# Shaping a minibinder against a flavin reductase-like protein

The target is a flavin reductase-like domain-containing protein from Alphaproteobacteria: MTRTTPRTTPATATQTKTEAGSEDLRHMFREAMASLAATACLVTAREGDRRLGRTVTATFSLNVNPPRILVSVAATSALAAMVQRKGAFSFAMLAEDQATVADAFAGKTAAERRFEHGDWAQWSSGHPRLLGAVASMDCVVAGEIELEGHILFVGAPHQMALDAGRPPLVWHHRRYNSVQPL

The starting binder has 63 residues and three helices: MSEEKRRESLERLIPFLRRVLPDDGSLSPEEYDERIEELAEAILQAVESGNWGAVAHMFFFLH

The predicted pose of the binder on its target:
Amino acid sequence: MTRTTPRTTPATATQTKTEAGSEDLRHMFREAMASLAATACLVTAREGDRRLGRTVTATFSLNVNPPRILVSVAATSALAAMVQRKGAFSFAMLAEDQATVADAFAGKTAAERRFEHGDWAQWSSGHPRLLGAVASMDCVVAGEIELEGHILFVGAPHQMALDAGRPPLVWHHRRYNSVQPL
Amino acid sequence: MSEEKRRESLERLIPFLRRVLPDDGSLSPEEYDERIEELAEAILQAVESGNWGAVAHMFFFLH
Repeated sequence: MTRTTPRTTPATATQTKTEAGSEDLRHMFREAMASLAATACLVTAREGDRRLGRTVTATFSLNVNPPRILVSVAATSALAAMVQRKGAFSFAMLAEDQATVADAFAGKTAAERRFEHGDWAQWSSGHPRLLGAVASMDCVVAGEIELEGHILFVGAPHQMALDAGRPPLVWHHRRYNSVQPL
Repeated sequence: MSEEKRRESLERLIPFLRRVLPDDGSLSPEEYDERIEELAEAILQAVESGNWGAVAHMFFFLH
């Protein structure tokens, strides 16, 4: 694929470039964003005997004192509805050896079989707790807001487990990766 | 990315963020307001782009 950069070949490159320029820019932007590394994470919840979960990268720390984490979940998902009903959710940062868990909860495994991947316990709340994660949190929902087809849940963790020595599972260039300290 | 929709989203985001990130007194009122506005803009940009990595990186250094 060679779109040369001839700015003086008007009959052949320019016309296609104008309409394809916006598409080319969007494509290049999408490719560039694949270069931003993000830890693969899970949002999970439980209601009665039913457990739901989803792999996410749309998350970040909003505040340390008090601790607040933000996660984004598709507004039409059964998970979002369950988190709204429960006012709570569990969160985990996946470790490098948990790629099969990430894939299952990203949709490669049917929803009812996803929890067959990984080693699971429960928080005292009853919400799922993934063992072996880099970090995990049992959260109550401090607030929620819907934007552009997603619900942003702000979680207030009240219980945590941390294994900071474990390398995280990182999504980068549409592949799972690990990291090493410099 | 409609300018009107963007403005409406910011008008919703700012009071939401004030509610979930209460002022703990560690910042002046002006600094707290500025942080809320910056966070709202960054969240909106992440929602618009679908990429949350840049937001996480930016706010790591704000705490």

The site lies mostly on the target's β-strands. Binder helix 1 runs along target G143 to E148, while helices 2 and 3 cover a hydrophobic patch around target F60. Nothing here has been measured: all structures and effects on binding are computed.

Each mutant is built from the best design so far, called the reference, and compared with it. Its swaps carry forward only if it becomes the new reference. Because swaps come in groups, explanations are inferences.

## The edges of the site

The first mutant carries K5R, S9N and H63N. Judged against the starting design, it is predicted to bind better. On helix 1, R5 keeps the lysine's salt bridge to target E148 and also lies against that side chain. Where S9 only grazes target L147, the longer N9 rests on it and hydrogen-bonds to E148. The binder's last residue loses its contact with target V64, a cost that the closer fit around E148 may outweigh. This mutant becomes the reference.

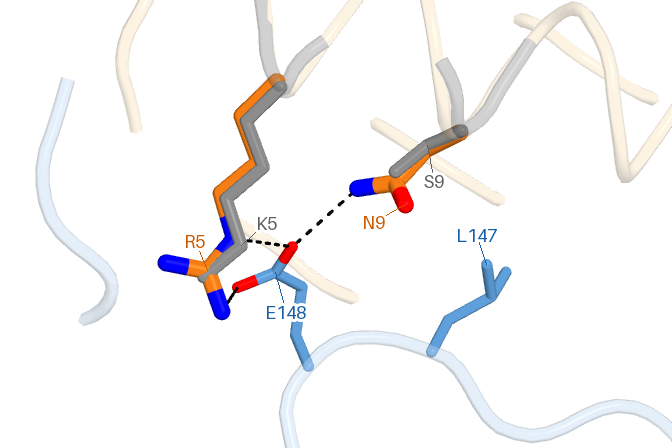
S9N and K5R beside target L147 and E148, with old side chains gray, new ones orange and target residues blue. The close-ups each come from a single predicted structure, whose polar contacts are dashed; the text goes by what most predictions agree on, which may be fewer bonds.

If the binder next undergoes L21K, S49T and G53P, its complex is expected to form more readily. Loop residue L21 leans on target L62, N63 and R68, whereas K21 hydrogen-bonds to target N63 and the L62 backbone, plausibly suiting this partly polar edge. T49, like the serine, has no lasting target contact, and P53 newly brushes target L36 to A38. The binder also shifts, moving its L39 from target L62 to F60, so the gain may not be local. All three swaps enter the reference.

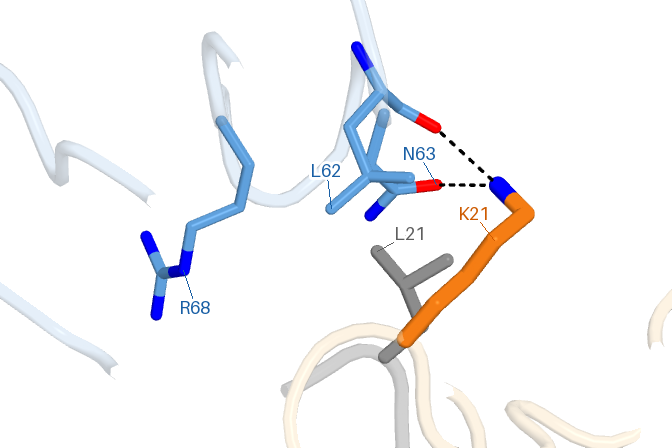
L21K beside target L62, N63 and R68.

## The helices across the strands

For N9Y with L39F, the predicted effect on binding is unfavorable. Y9 still reaches target L147 and E148, now hydrogen-bonding to the E148 backbone. On helix 2, however, F39 loses the leucine's contact with target F60. A larger hydrophobic side chain does not necessarily fit the same space.

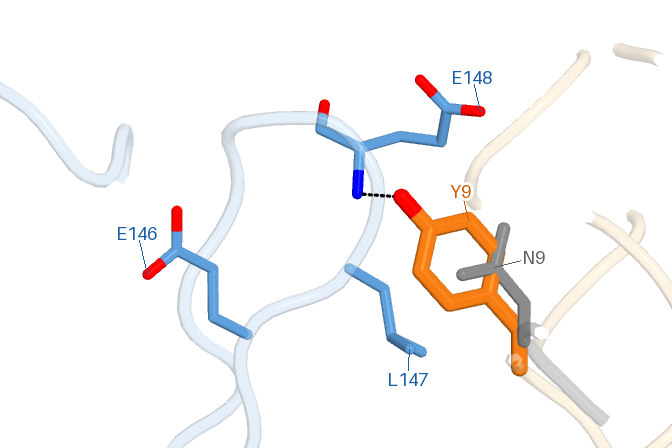
N9Y beside target E146, L147 and E148.

After R12H, F16V and D24E, modelled binding is greatly reduced. The mutant cannot be placed reliably on the target, so only the old contacts offer clues. In the reference, R12 lies on target I145 and hydrogen-bonds to the E146 backbone, while F16 covers target G143 to I145 and V154. Shorter side chains probably cannot span this surface. Loop residue D24 has no stable contact to lose.

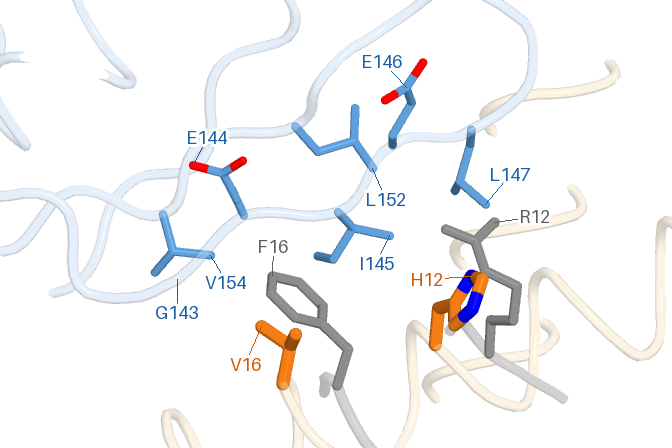
F16V and R12H beside target G143 to L147, L152 and V154.

Relative to the reference, R5V, K21R and W52F make the predicted interaction weaker. V5 gives up the salt bridge to target E148. R21 keeps the hydrogen bond to the target L62 backbone but not the one to N63. On helix 3, F52 retains the tryptophan's contacts with target A58, F60 and S72 but misses L70. Any of these losses could contribute.

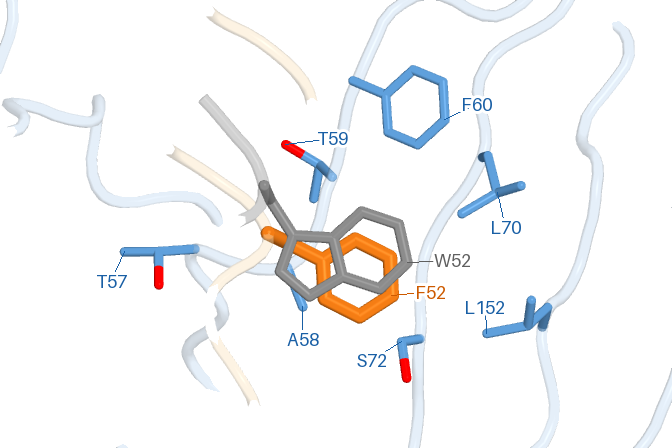
W52F beside target A58, F60, L70 and S72.

Judged against the reference, N9L, L13I and I43W confer greatly diminished binding in the prediction. No dependable structure of the complex emerges. Leucine cannot replace N9's hydrogen bond to target E148, and β-branched isoleucine may fit target I145 and L147 less well than L13. Tryptophan may also be too bulky where binder I43 meets target F60.

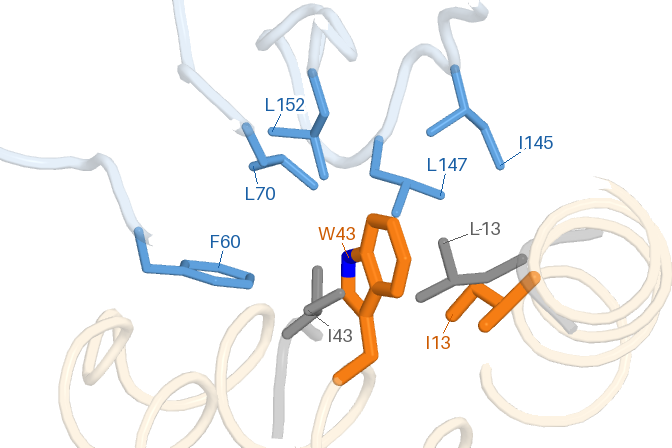
I43W and L13I beside target F60, L70, I145, L147 and L152.

With R5F, F16R and D24S, the complex is expected to form far less readily. The binder's position is again uncertain. F5 cannot form a salt bridge with target E148, and R16 brings a charge to where an aromatic ring covers target I145 and V154. Both are likelier causes than the swap at position 24, which makes no sustained contact in the reference.

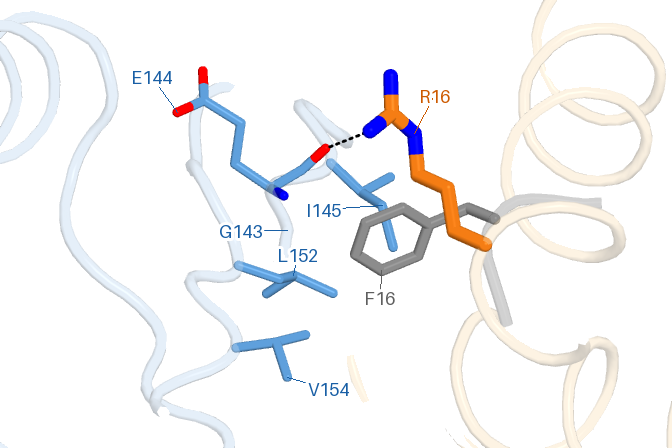
F16R beside target G143 to I145, L152 and V154.

For M1N, R5Y and W52I, the computed effect is strongly unfavorable. M1 and R5 both touch target E148, and W52 spans target A58, F60, L70 and S72, yet none of their replacements holds a contact. The binder shifts as well, suggesting that these residues together help fix its position.

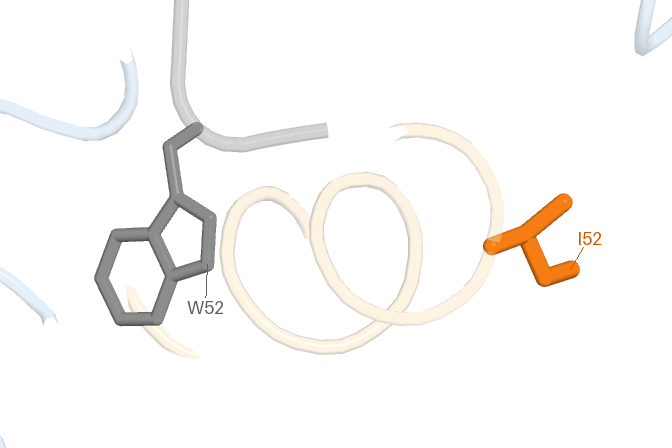
W52I, with the old binder laid onto the new pose and no target residue close enough to draw.

## Around target I145 to E148

Predicted binding after R12I and V47A is much reduced. I12 still rests on target I145, but its hydrocarbon side chain cannot hydrogen-bond to the E146 backbone. On helix 2, V47 sits against target E148, whereas A47 only skims L147, E148 and H150. Binder L13 also loses target L147, and binder W52 loses target L70, so the loosening seems to spread.

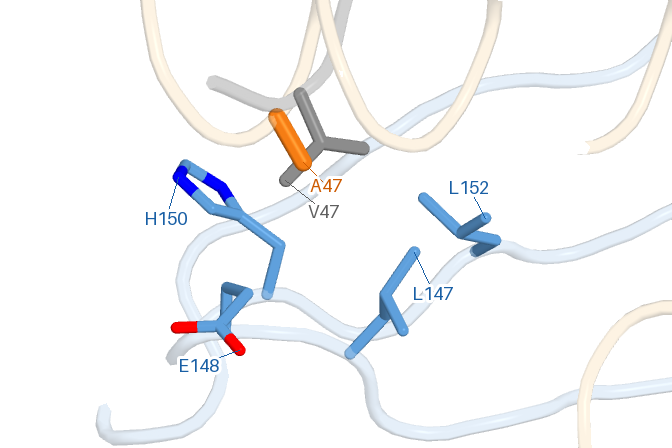
V47A beside target L147, E148, H150 and L152.

Relative to the reference, R5K, F16S and V47D make the modelled interaction far weaker. No trustworthy arrangement is found. Lysine pairs with target E148 in the starting design, so the other swaps are more suspect. S16 removes the ring that covers target I145 and V154, while D47 would put a negative charge next to target E148.

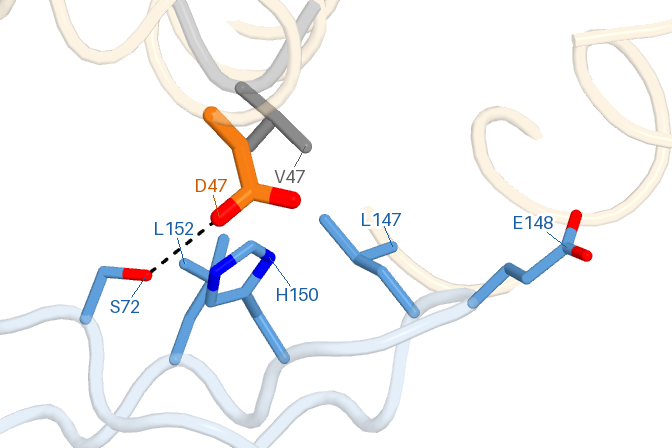
V47D beside target S72, L147, E148, H150 and L152.

N9S, R12V and I43T are predicted to confer sharply diminished binding. The new contacts cannot be assigned with confidence. The swaps shorten the side chains that hydrogen-bond to target E148 and E146, and put a smaller, more polar residue where I43 meets target F60. The starting design accommodates S9, which points tentatively to the other two.

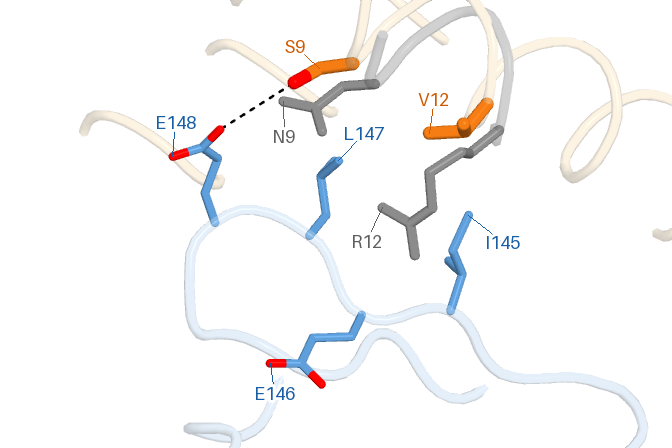
R12V and N9S beside target I145 to E148.

## The rim of the hydrophobic patch

If the binder undergoes V20A, L39F and N51H, the complex is expected to form less readily. V20 sits against target L62 and V154, which A20 scarcely reaches. F39 again fails to keep the contact with target F60, and loop residue H51 loses the asparagine's contact with target L36. Thinner packing at these places is a plausible cause.

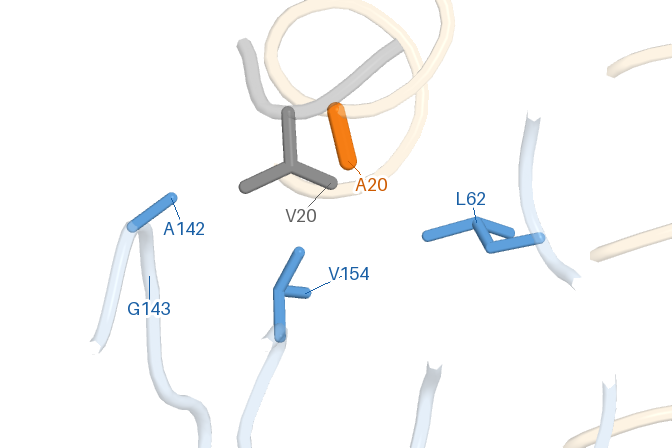
V20A beside target L62, A142, G143 and V154.

For R19K, L39K and N51R, the prediction is unfavorable. Position 19 only brushes target A142 with either side chain. R51 keeps target L36 and adds packing and a backbone hydrogen bond at target M33. However, K39 leaves target F60, as does binder V55. Gains at the rim apparently do not repay uncovering the hydrophobic center.

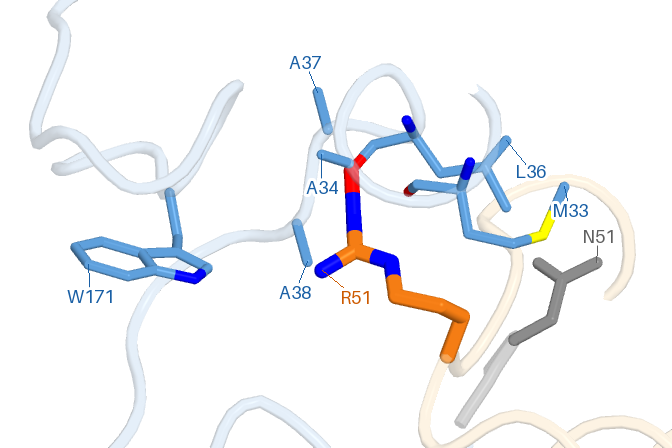
N51R beside target M33, A34 and L36 to A38.

After M1D and P53F, computed binding is greatly reduced. D1 loses the methionine's contact with target E148, which may repel it. F53 settles against target L36, which proline only grazes, and binder V47 gains target L147 and L152. These contacts do not explain so large a decline.

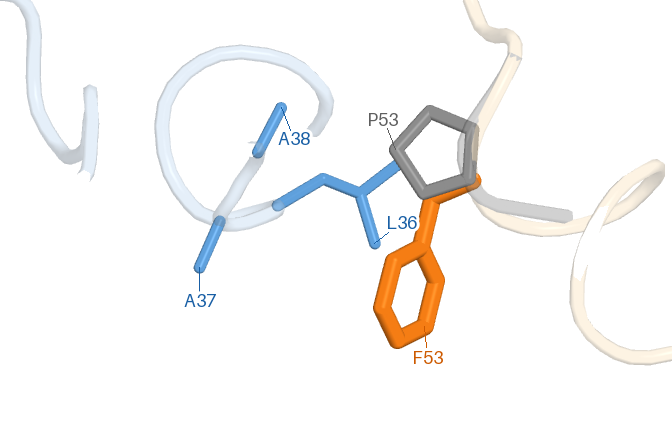
P53F beside target L36, A37 and A38.

Relative to the reference, the binder swaps E48V and F60G make the predicted interaction stronger. Neither old residue has a lasting target contact, and V48 and G60 merely graze target E148 and S61, respectively. Removing a negative charge near E148 may help, as may a smaller, more flexible loop residue. Binder V47 also moves from target E148 onto L147 and H150, and binder K21 gains packing against target L62, so the benefit may be indirect. Both swaps enter the reference.

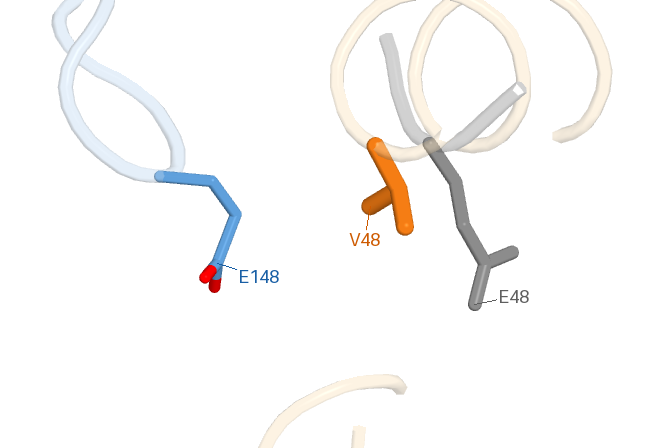
E48V beside target E148.

## The whole interface

The best design combines K5R, S9N, L21K, E48V, S49T, G53P, F60G and H63N. It is predicted to bind far better than the starting design, and its interface is modelled with confidence.

Its sequence is: MSEERRRENLERLIPFLRRVKPDDGSLSPEEYDERIEELAEAILQAVVTGNWPAVAHMFGFLN

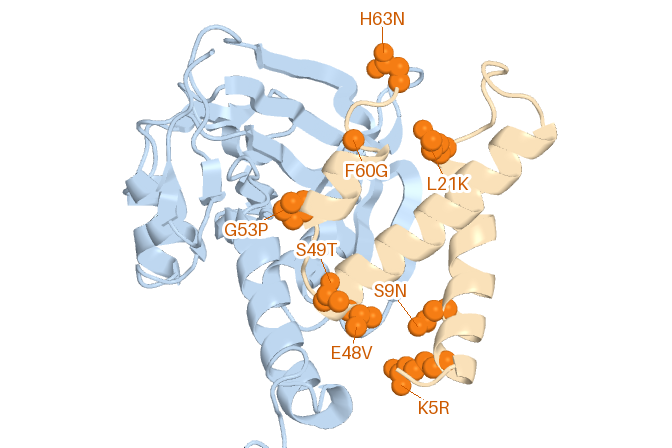
The final complex, with the target pale blue, the binder pale orange and side chains that differ from the start as orange spheres.

The predictions favor a hydrophobic center bordered by polar contacts. On the binder, aliphatic L39, I43 and V55 join the large ring of W52 around target F60, while L13, aromatic F16, V20 and V47 cover the surface formed by target I145, L147 and V154. At the border, the favored side chains are a positive one at position 5 and a hydrogen-bond donor at 9 for target E148, arginine at 12 for the target E146 backbone, and lysine at 21 for target L62 and N63.

Although no swap is tested alone, the predictions argue against shrinking binder R12, F16, V20, V47 or W52, placing bulky or polar side chains at 39 and 43, and bringing negative charge near target E148.